A histidine in a loop between two cysteines marked the site on the target, a zinc finger protein. The binder was a helical miniprotein of 80 residues.

Target sequence: MIEAVMAKYFPGWDPPEDDGRTWIPAECPVHGDENPSAGVSYELNSFVCHACGYSGDVYKIIQQEEGVDFAEATQVAETIAGDSGVEIPRSLRRKRRRRISRPARFSPA

Starting binder: NPAMYLYLYMQAMEVIILSFRDPDLDMTFDELREKVRRELDEKARRKGVSEKEREKIVSSVVDSFFRNARDMIEYYLYGQ

Backbone model:
């Protein structure tokens, strides 16, 4: 799924081959580094770059690139998956329920 | 050591992703930040990084990661 999402928003990016490692070093398509400053995870459907700070799973990337909230991002992800002939992994599907305490916490750090 | 920095940065993202898969997760932002710090310290220790160097590199990675990914983390914890 991450490969399809990255290809949509960064079509010139040459993704590293999936060699089975959880994280694979990659060049960042956002700031254009010749040395790997980023990593992609095909297993976790995620991307990070420590040099420019661009990071996210499939949904965060969609939210950033489309300027949409999470609910809209899940719809965009289904369209991308359909267009690419992939299924959205169970680990990425909308959670049936979130089990997170109500916000009484607002520490910025 | 740029390779170690990248490794730990990728590990920080992994800890976050796996934590959010747990339907029973009940942590504040600060508690999650500390969980990530502890796990990164252990991963660096397993790679043979000295205590002094771990304090420097792990805090640097955690500071950068939690700054850059703040919106994602808060959204997931608090349901923006």
């Amino acid at each position: 799924m991450i490969e399809a999402v990255m290809a949509k928003y960064f079509p010139g990016w040459d993704p590293p081959e999936d060699d089975g490692r959880t994280w694979i070093p990659a060049e960042c398509p956002v700031h254009g580094d010749e040395n790997p400053s980023a990593g992609v995870s095909y297993e976790l459907n995620s991307f990070v770059c420590h040099a420019c700070g661009y990071s996210g799973d499939v949904y965060k990337i969609i939210q950033q690139e489309e300027g949409v909230d999470f609910a809209e991002a899940t719809q965009v992800a289904e369209t991308i998956a359909g267009d690419s002939g992939v299924e959205i992994p169970r680990s990425l599907r909308r959670k049936r329920r979130r089990r997170i305490s109500r916000p009484a916490r607002f520490s910025p750090a | 050591n740029p390779a170690m920095y990248l490794y730990l940065y990728m590990q920080a993202m992994e800890v976050i992703i796996l934590s959010f898969r747990d339907p029973d997760l009940d942590m504040t932002f600060d508690e999650l930040r500390e969980k990530v710090r502890r796990e990164l310290d252990e991963k660096a220790r397993r790679k043979g990084v000295s205590e002094k160097e771990r304090e420097k590199i792990v805090s640097s990675v955690v500071d950068s990661f939690f700054r850059n990914a703040r919106d994602m983390i808060e959204y997931y914890l608090y349901g923006q």

All structures and changes in binding described here were computed, and none was measured. At the start, the binder's first helix rested Tyr5, Leu6 and Tyr9 against that histidine, target His50, while its Met10, Met13 and Glu14 met target Trp23. Its third helix reached target Gly53 and Lys60. Each mutant was made from the running best, initially the starting binder.

## Mutant 1: Leu77→Ile

The binder bearing Leu77→Ile was predicted to perform like the running best. In the third helix, leucine had grazed target Arg98 and Ile100. Isoleucine lay against target Phe106 and formed a backbone hydrogen bond with Arg102, but these new contacts brought no clear benefit.

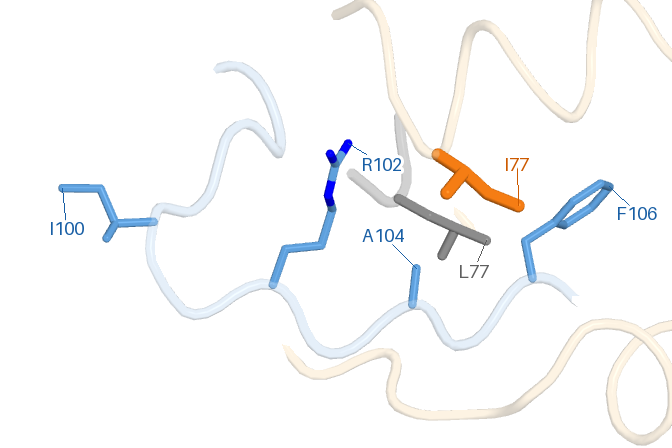
Leu77→Ile, with the old side chain gray, the new one orange, and target Ile100, Arg102 and Phe106 blue. These views use one predicted model apiece and draw its polar contacts as dashes; the description keeps to bonds found in a majority of the models.

## Mutant 2: Tyr76→Met

After Tyr76→Met, the modelled binder held the target far more loosely than the running best did. No reliable placement was found for it. This third-helix tyrosine had only brushed target Arg98, too little to explain the loss.

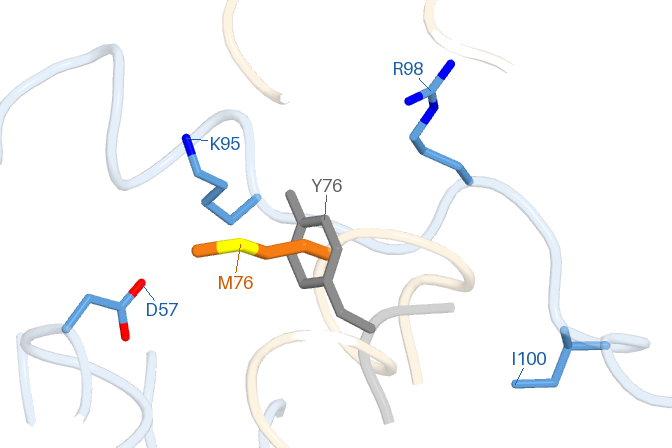
Tyr76→Met near target Asp57, Lys95 and Arg98.

## Mutant 3: Asp26→Asn

The predicted affinity of the Asp26→Asn mutant came out about even with the running best. The loop aspartate had no lasting partner, whereas asparagine touched target Ile100. The negative charge seemed dispensable.

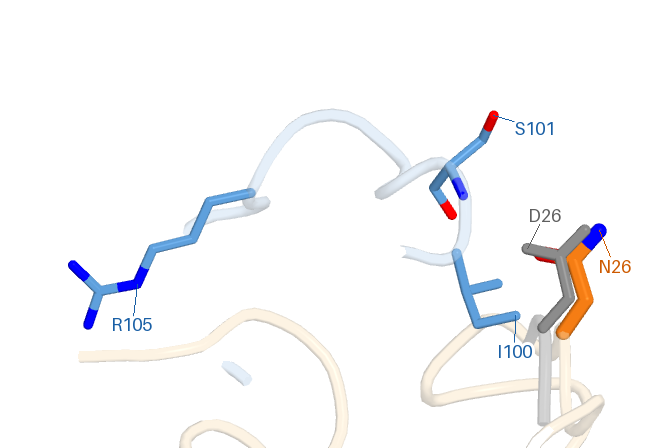
Asp26→Asn near target Ile100 and Arg105.

## Mutant 4: Asp26→Trp + Thr28→Trp

The Asp26→Trp + Thr28→Trp mutant was computed to bind far less strongly than the running best. Of the two original loop residues, only Thr28 had a steady partner, target Arg105. With both enlarged, the complex had no dependable arrangement. The loop may not have accommodated the bulk, though neither mutation could be blamed alone.

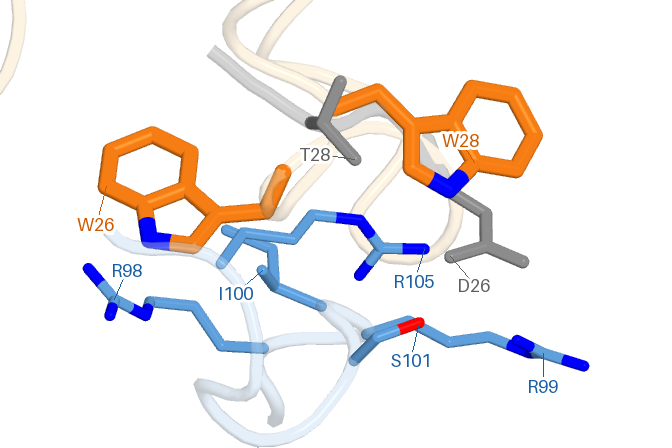
Asp26→Trp + Thr28→Trp, laid onto the earlier design's pose, near target Arg98, Ile100 and Arg105.

## Mutant 5: Thr28→Ser

Following Thr28→Ser, predicted affinity stayed near that of the running best. Removing the methyl group ended the contact with target Arg105, and the binder shifted, suggesting that this contact contributed little.

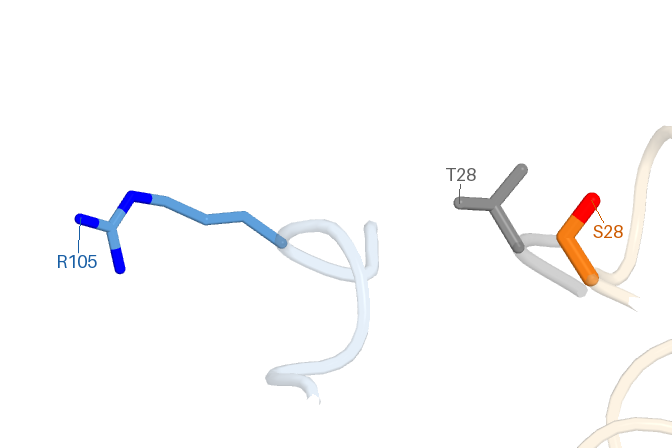
Thr28→Ser near target Arg105.

## Mutant 6: Glu14→Pro + Tyr76→Trp

The binder bearing Glu14→Pro + Tyr76→Trp fell far short of the running best in predicted binding. Glu14 had hydrogen-bonded to target Trp23 and leaned on Leu44, while Tyr76 had skimmed target Arg98. The mutant's position was uncertain. Proline cannot make that side-chain bond and tends to break helices, but Tyr76 had also been sensitive to replacement.

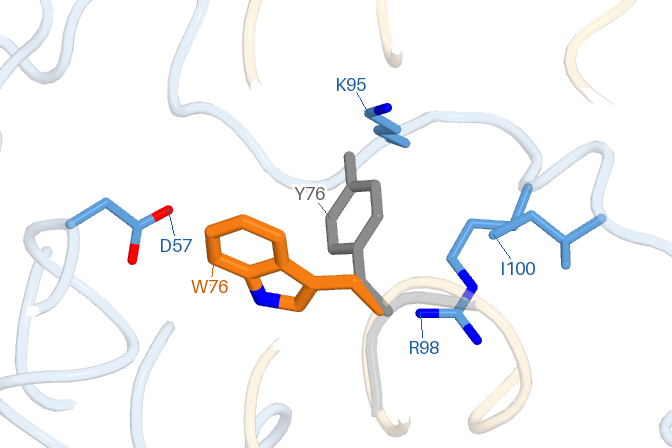
Tyr76→Trp, laid onto the earlier design's pose, near target Asp57, Lys95 and Arg98.

## Mutant 7: Arg70→Phe

After Arg70→Phe, the binder's computed hold was much looser than that of the running best. It could not be placed with confidence. The arginine, in the third helix, had only glanced off target Ala109, so the contacts left this result unexplained.

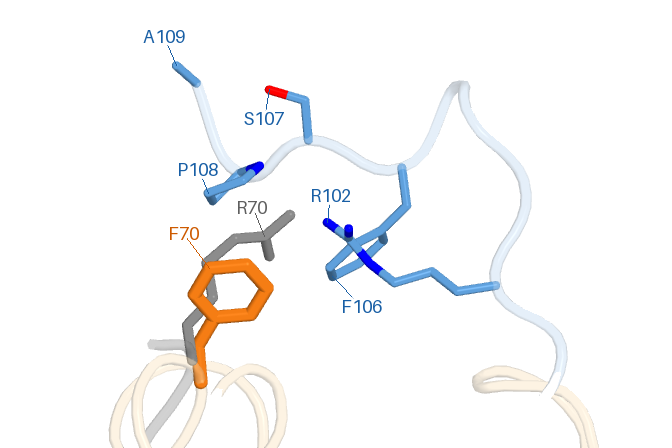
Arg70→Phe near target Arg102, Phe106 and Ala109.

## Mutant 8: Met10→Ala + Arg21→Leu

The predicted affinity of Met10→Ala + Arg21→Leu came out behind the running best. Both positions lay in the first helix. Ala10 kept the backbone hydrogen bond and contact with target Trp23 but lost Gly39. Leu21 scarcely reached target Ser91, where arginine had rested, and the binder moved. Either shortening could have been responsible.

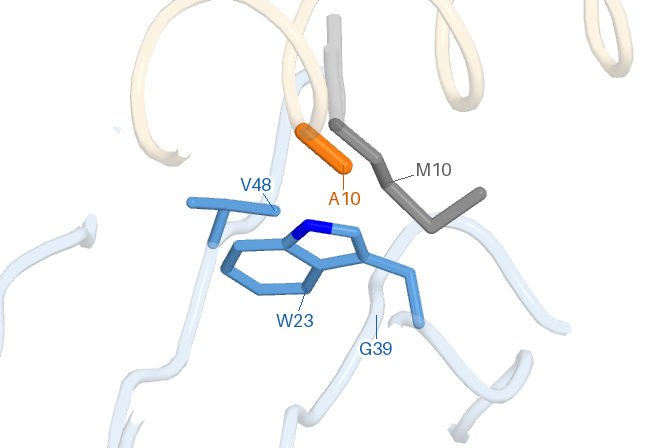
Met10→Ala near target Trp23, Gly39 and Val48.

## Mutant 9: Tyr75→Trp

The Tyr75→Trp mutant was predicted to bind more strongly than the running best. Tyrosine, in the third helix, had just brushed target Phe70. Tryptophan settled against target Tyr59, Lys60, Gln63 and Phe70, its broader ring probably covering this partly aromatic patch better. The binder shifted, and its Asp71 formed a salt bridge with target Lys60. This mutant became the running best.

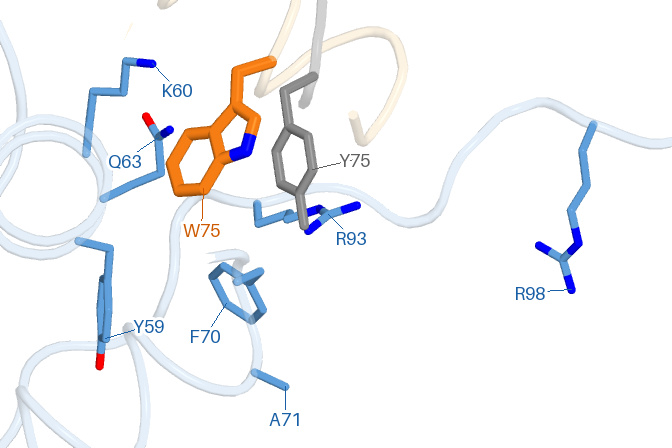
Tyr75→Trp near target Tyr59, Lys60, Gln63 and Phe70.

## Mutant 10: Arg21→Glu

Following Arg21→Glu, computed affinity was roughly maintained relative to the running best. Arginine now only skirted target Glu43, Leu44 and Leu92, while glutamate lay against Ser91. Binder Tyr76 gained contacts with target Asp57 and Lys95, and the Asp71 salt bridge disappeared. Position 21 apparently accepted either charge.

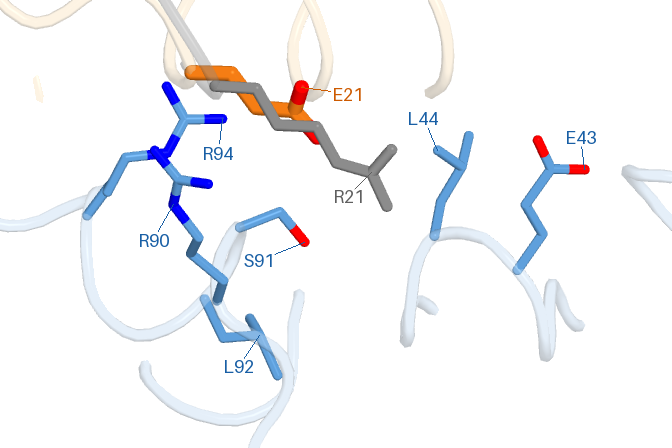
Arg21→Glu near target Glu43, Leu44 and Ser91.

## Mutant 11: Glu14→Gln + Phe65→Tyr

The binder bearing Glu14→Gln + Phe65→Tyr was predicted to underperform the running best by a wide margin. Glu14 had bonded to target Trp23, and Phe65, in the third helix, had lightly touched target Val48. No trustworthy complex emerged. The lost charge or the added hydroxyl might have been responsible, but their effects were not separated.

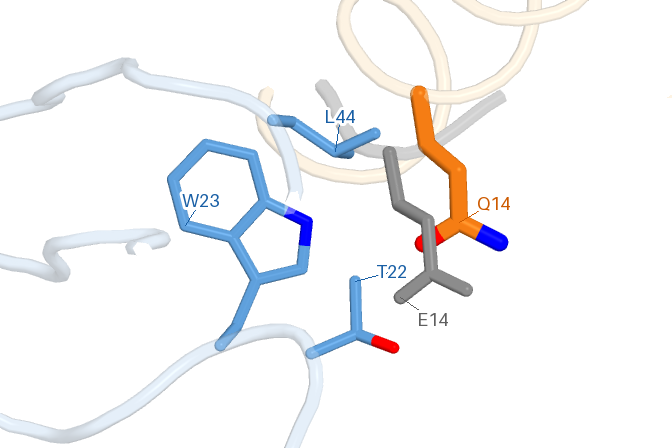
Glu14→Gln near target Thr22, Trp23 and Leu44.

## Mutant 12: Asp71→Thr

After Asp71→Thr, the modelled binder held on more loosely than the running best did. The salt bridge to target Lys60 dwindled to a faint contact. Lost charge pairing was a plausible cause, although Arg21→Glu had shed the same bridge without penalty. Threonine's branching also suits helices poorly.

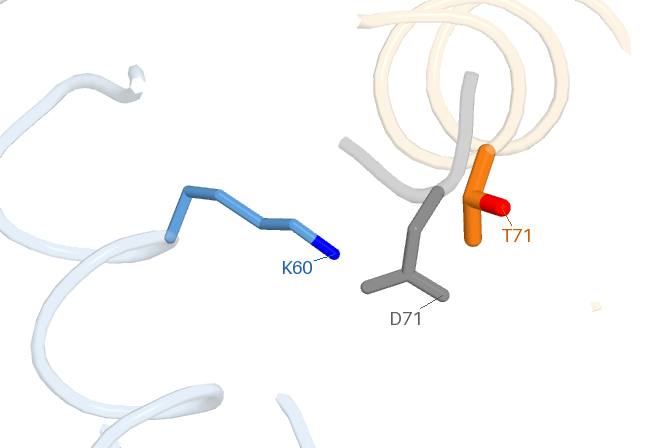
Asp71→Thr near target Lys60.

## Mutant 13: Met72→Trp

The predicted affinity of the Met72→Trp mutant came out ahead of the running best. Methionine had rested on target Lys60, and tryptophan extended this contact to Gly56. Glycine leaves backbone exposed, which may have suited a flat ring. The gain came despite losing the Asp71 salt bridge and a hydrogen bond from binder Tyr76 to target Asp57. Trp72 was carried forward.

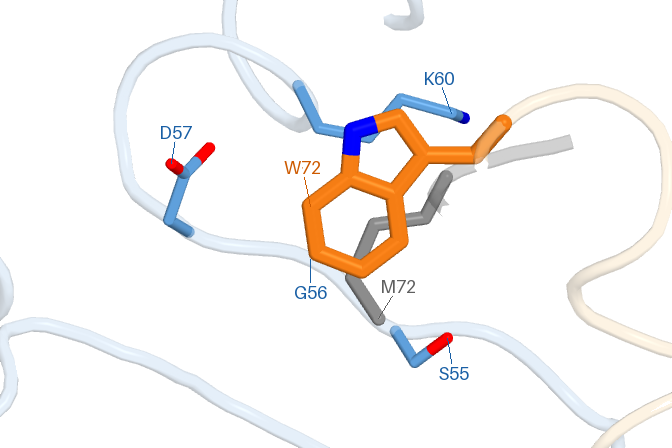
Met72→Trp near target Gly56, Asp57 and Lys60.

## Mutant 14: Leu25→Glu

The Leu25→Glu mutant was computed to bind less strongly than the running best. The loop leucine had grazed target Arg97 and Arg98, yet glutamate found no steady partner despite its complementary charge. Binder Arg21 gained a hydrogen bond to the backbone of target Leu44. The contacts did not clearly explain the decline.

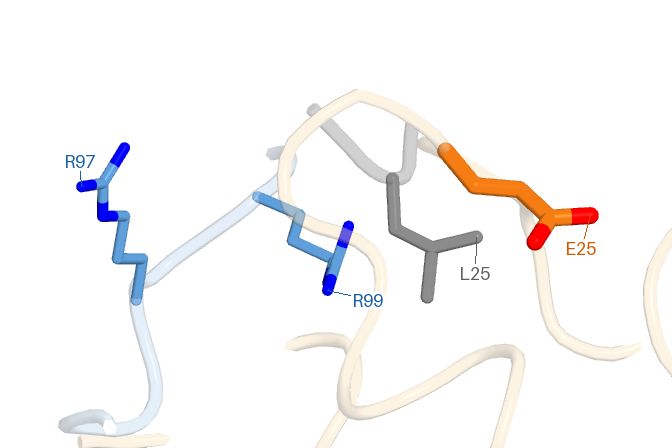
Leu25→Glu near target Arg97 and Arg99.

## Mutant 15: Asn1→Gln + Ser64→Lys

Following Asn1→Gln + Ser64→Lys, predicted affinity rose above that of the running best. Position 1 had no steady target contact before or after. In the third helix, serine had hardly reached target His50, whereas the longer lysine hydrogen-bonded to the backbone of His50 and Ala51. Binder Met13 also gained target Ser46 and Ser55, and binder Phe20 made a backbone hydrogen bond with target Arg94. Both mutations were kept, though neither had been tested alone.

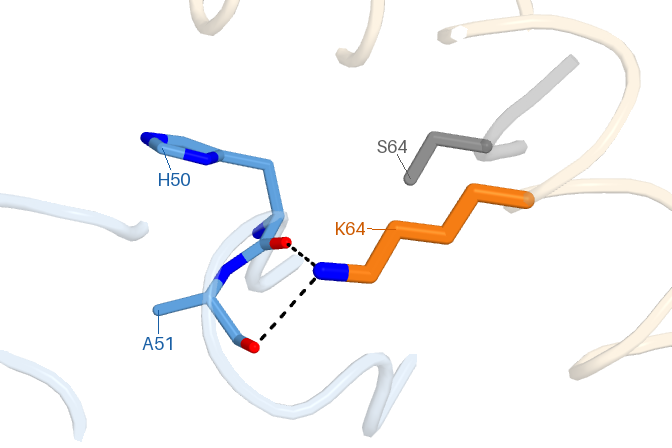
Ser64→Lys near target His50 and Ala51.

## Mutant 16: Arg21→Ile

The binder bearing Arg21→Ile underperformed the running best in predicted binding. Arginine had lain against target Ser91, but isoleucine only brushed Arg94, and binder Phe20 lost its backbone bond. Together with the glutamate and leucine mutants, this suggested a preference for a flexible, polar side chain here.

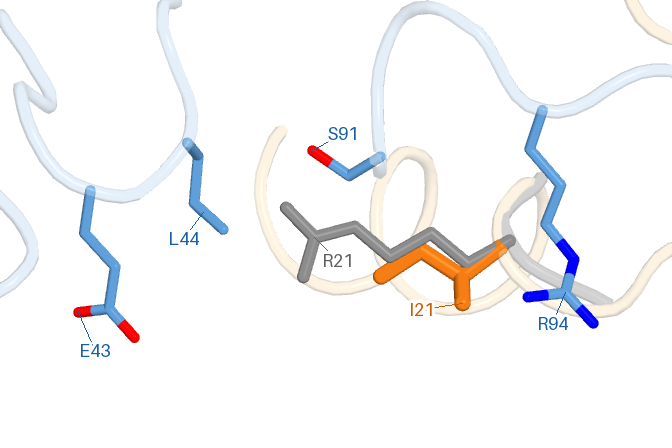
Arg21→Ile near target Ser91 and Arg94.

## Mutant 17: Lys64→Asp

After Lys64→Asp, the binder was expected to hold on about as tightly as the running best. The hydrogen bonds to target His50 and Ala51 vanished, while binder Leu6 and Met10 regained target Pro25 and Gly39, respectively. Lysine's bonds therefore seemed unnecessary, casting doubt on their part in the earlier gain. Lys64 stayed.

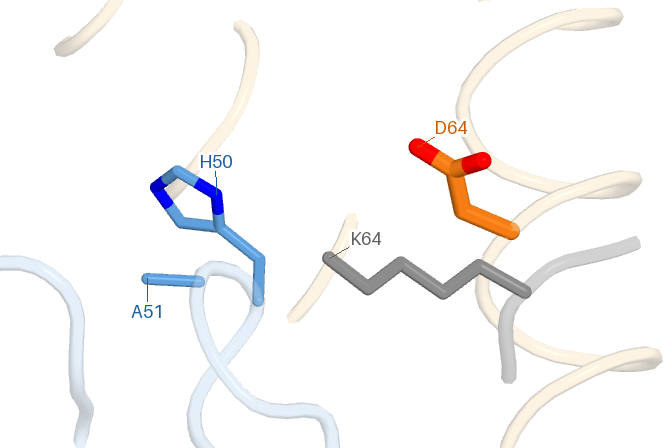
Lys64→Asp near target His50 and Ala51.

## Mutant 18: Phe65→Ala

The computed affinity of the Phe65→Ala mutant came out behind the running best. Phenylalanine's light contacts with target Val48 and Ser55 disappeared, the binder shifted, and its Met13 lost target Trp23, Ser46 and Ser55. The ring may have supported neighboring binder residues more than it gripped the target.

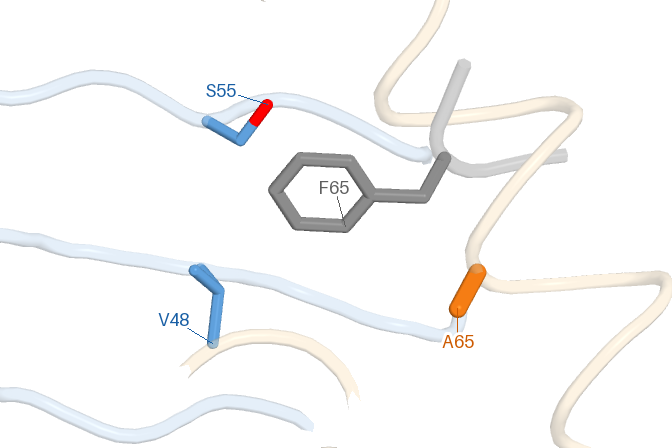
Phe65→Ala near target Val48 and Ser55.

## Mutant 19: Tyr9→Trp

The Tyr9→Trp mutant was predicted to bind more strongly than the running best. In the first helix, tyrosine had covered target Val48, Cys49 and His50. Tryptophan kept Val48 and His50 and exchanged Cys49 for Gly53 and Ser55, while binder Asn68 lost its contact with Gly53. The larger ring probably fitted this run of small side chains better, and it was kept.

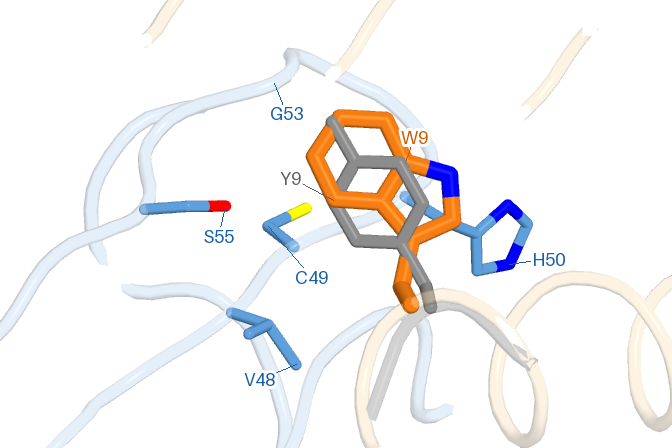
Tyr9→Trp near target Val48, His50, Gly53 and Ser55.

## The final design

The overall best carried Asn1→Gln + Tyr9→Trp + Ser64→Lys + Met72→Trp + Tyr75→Trp. Its predicted binding was far stronger than the starting binder's, and its interface was modelled with confidence.

Final binder: QPAMYLYLWMQAMEVIILSFRDPDLDMTFDELREKVRRELDEKARRKGVSEKEREKIVSSVVDKFFRNARDWIEWYLYGQ

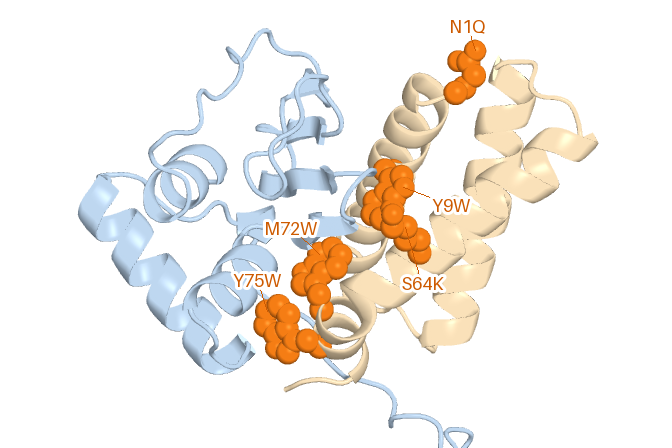
The final complex, with the target pale blue, the binder pale orange, and side chains differing from the start as orange spheres.

The predictions favored broad aromatic side chains at three binder positions: Trp9 against target Val48, His50, Gly53 and Ser55; Trp72 against target Asp57, Lys60 and Phe70; and Trp75 against target Tyr59, Phe70, Thr74 and Arg94. Around them, binder Tyr5 and Leu6 met target His50, and Met10, Met13 and Glu14 engaged target Trp23, though none of these was varied alone.

The predictions also favored keeping the binder's acidic Asp71 opposite target Lys60, Tyr76 beside target Asp57, and a flexible polar residue at position 21. Leu25, Phe65 and Arg70 appeared worth retaining despite their sparse contacts, while position 64 accepted either charge. They weighed against branched hydrophobic residues at 21, paired tryptophans at loop positions 26 and 28, and both double mutants that replaced Glu14. Added bulk was favored where the binder's helices already met the target and a ring could cover more of its surface.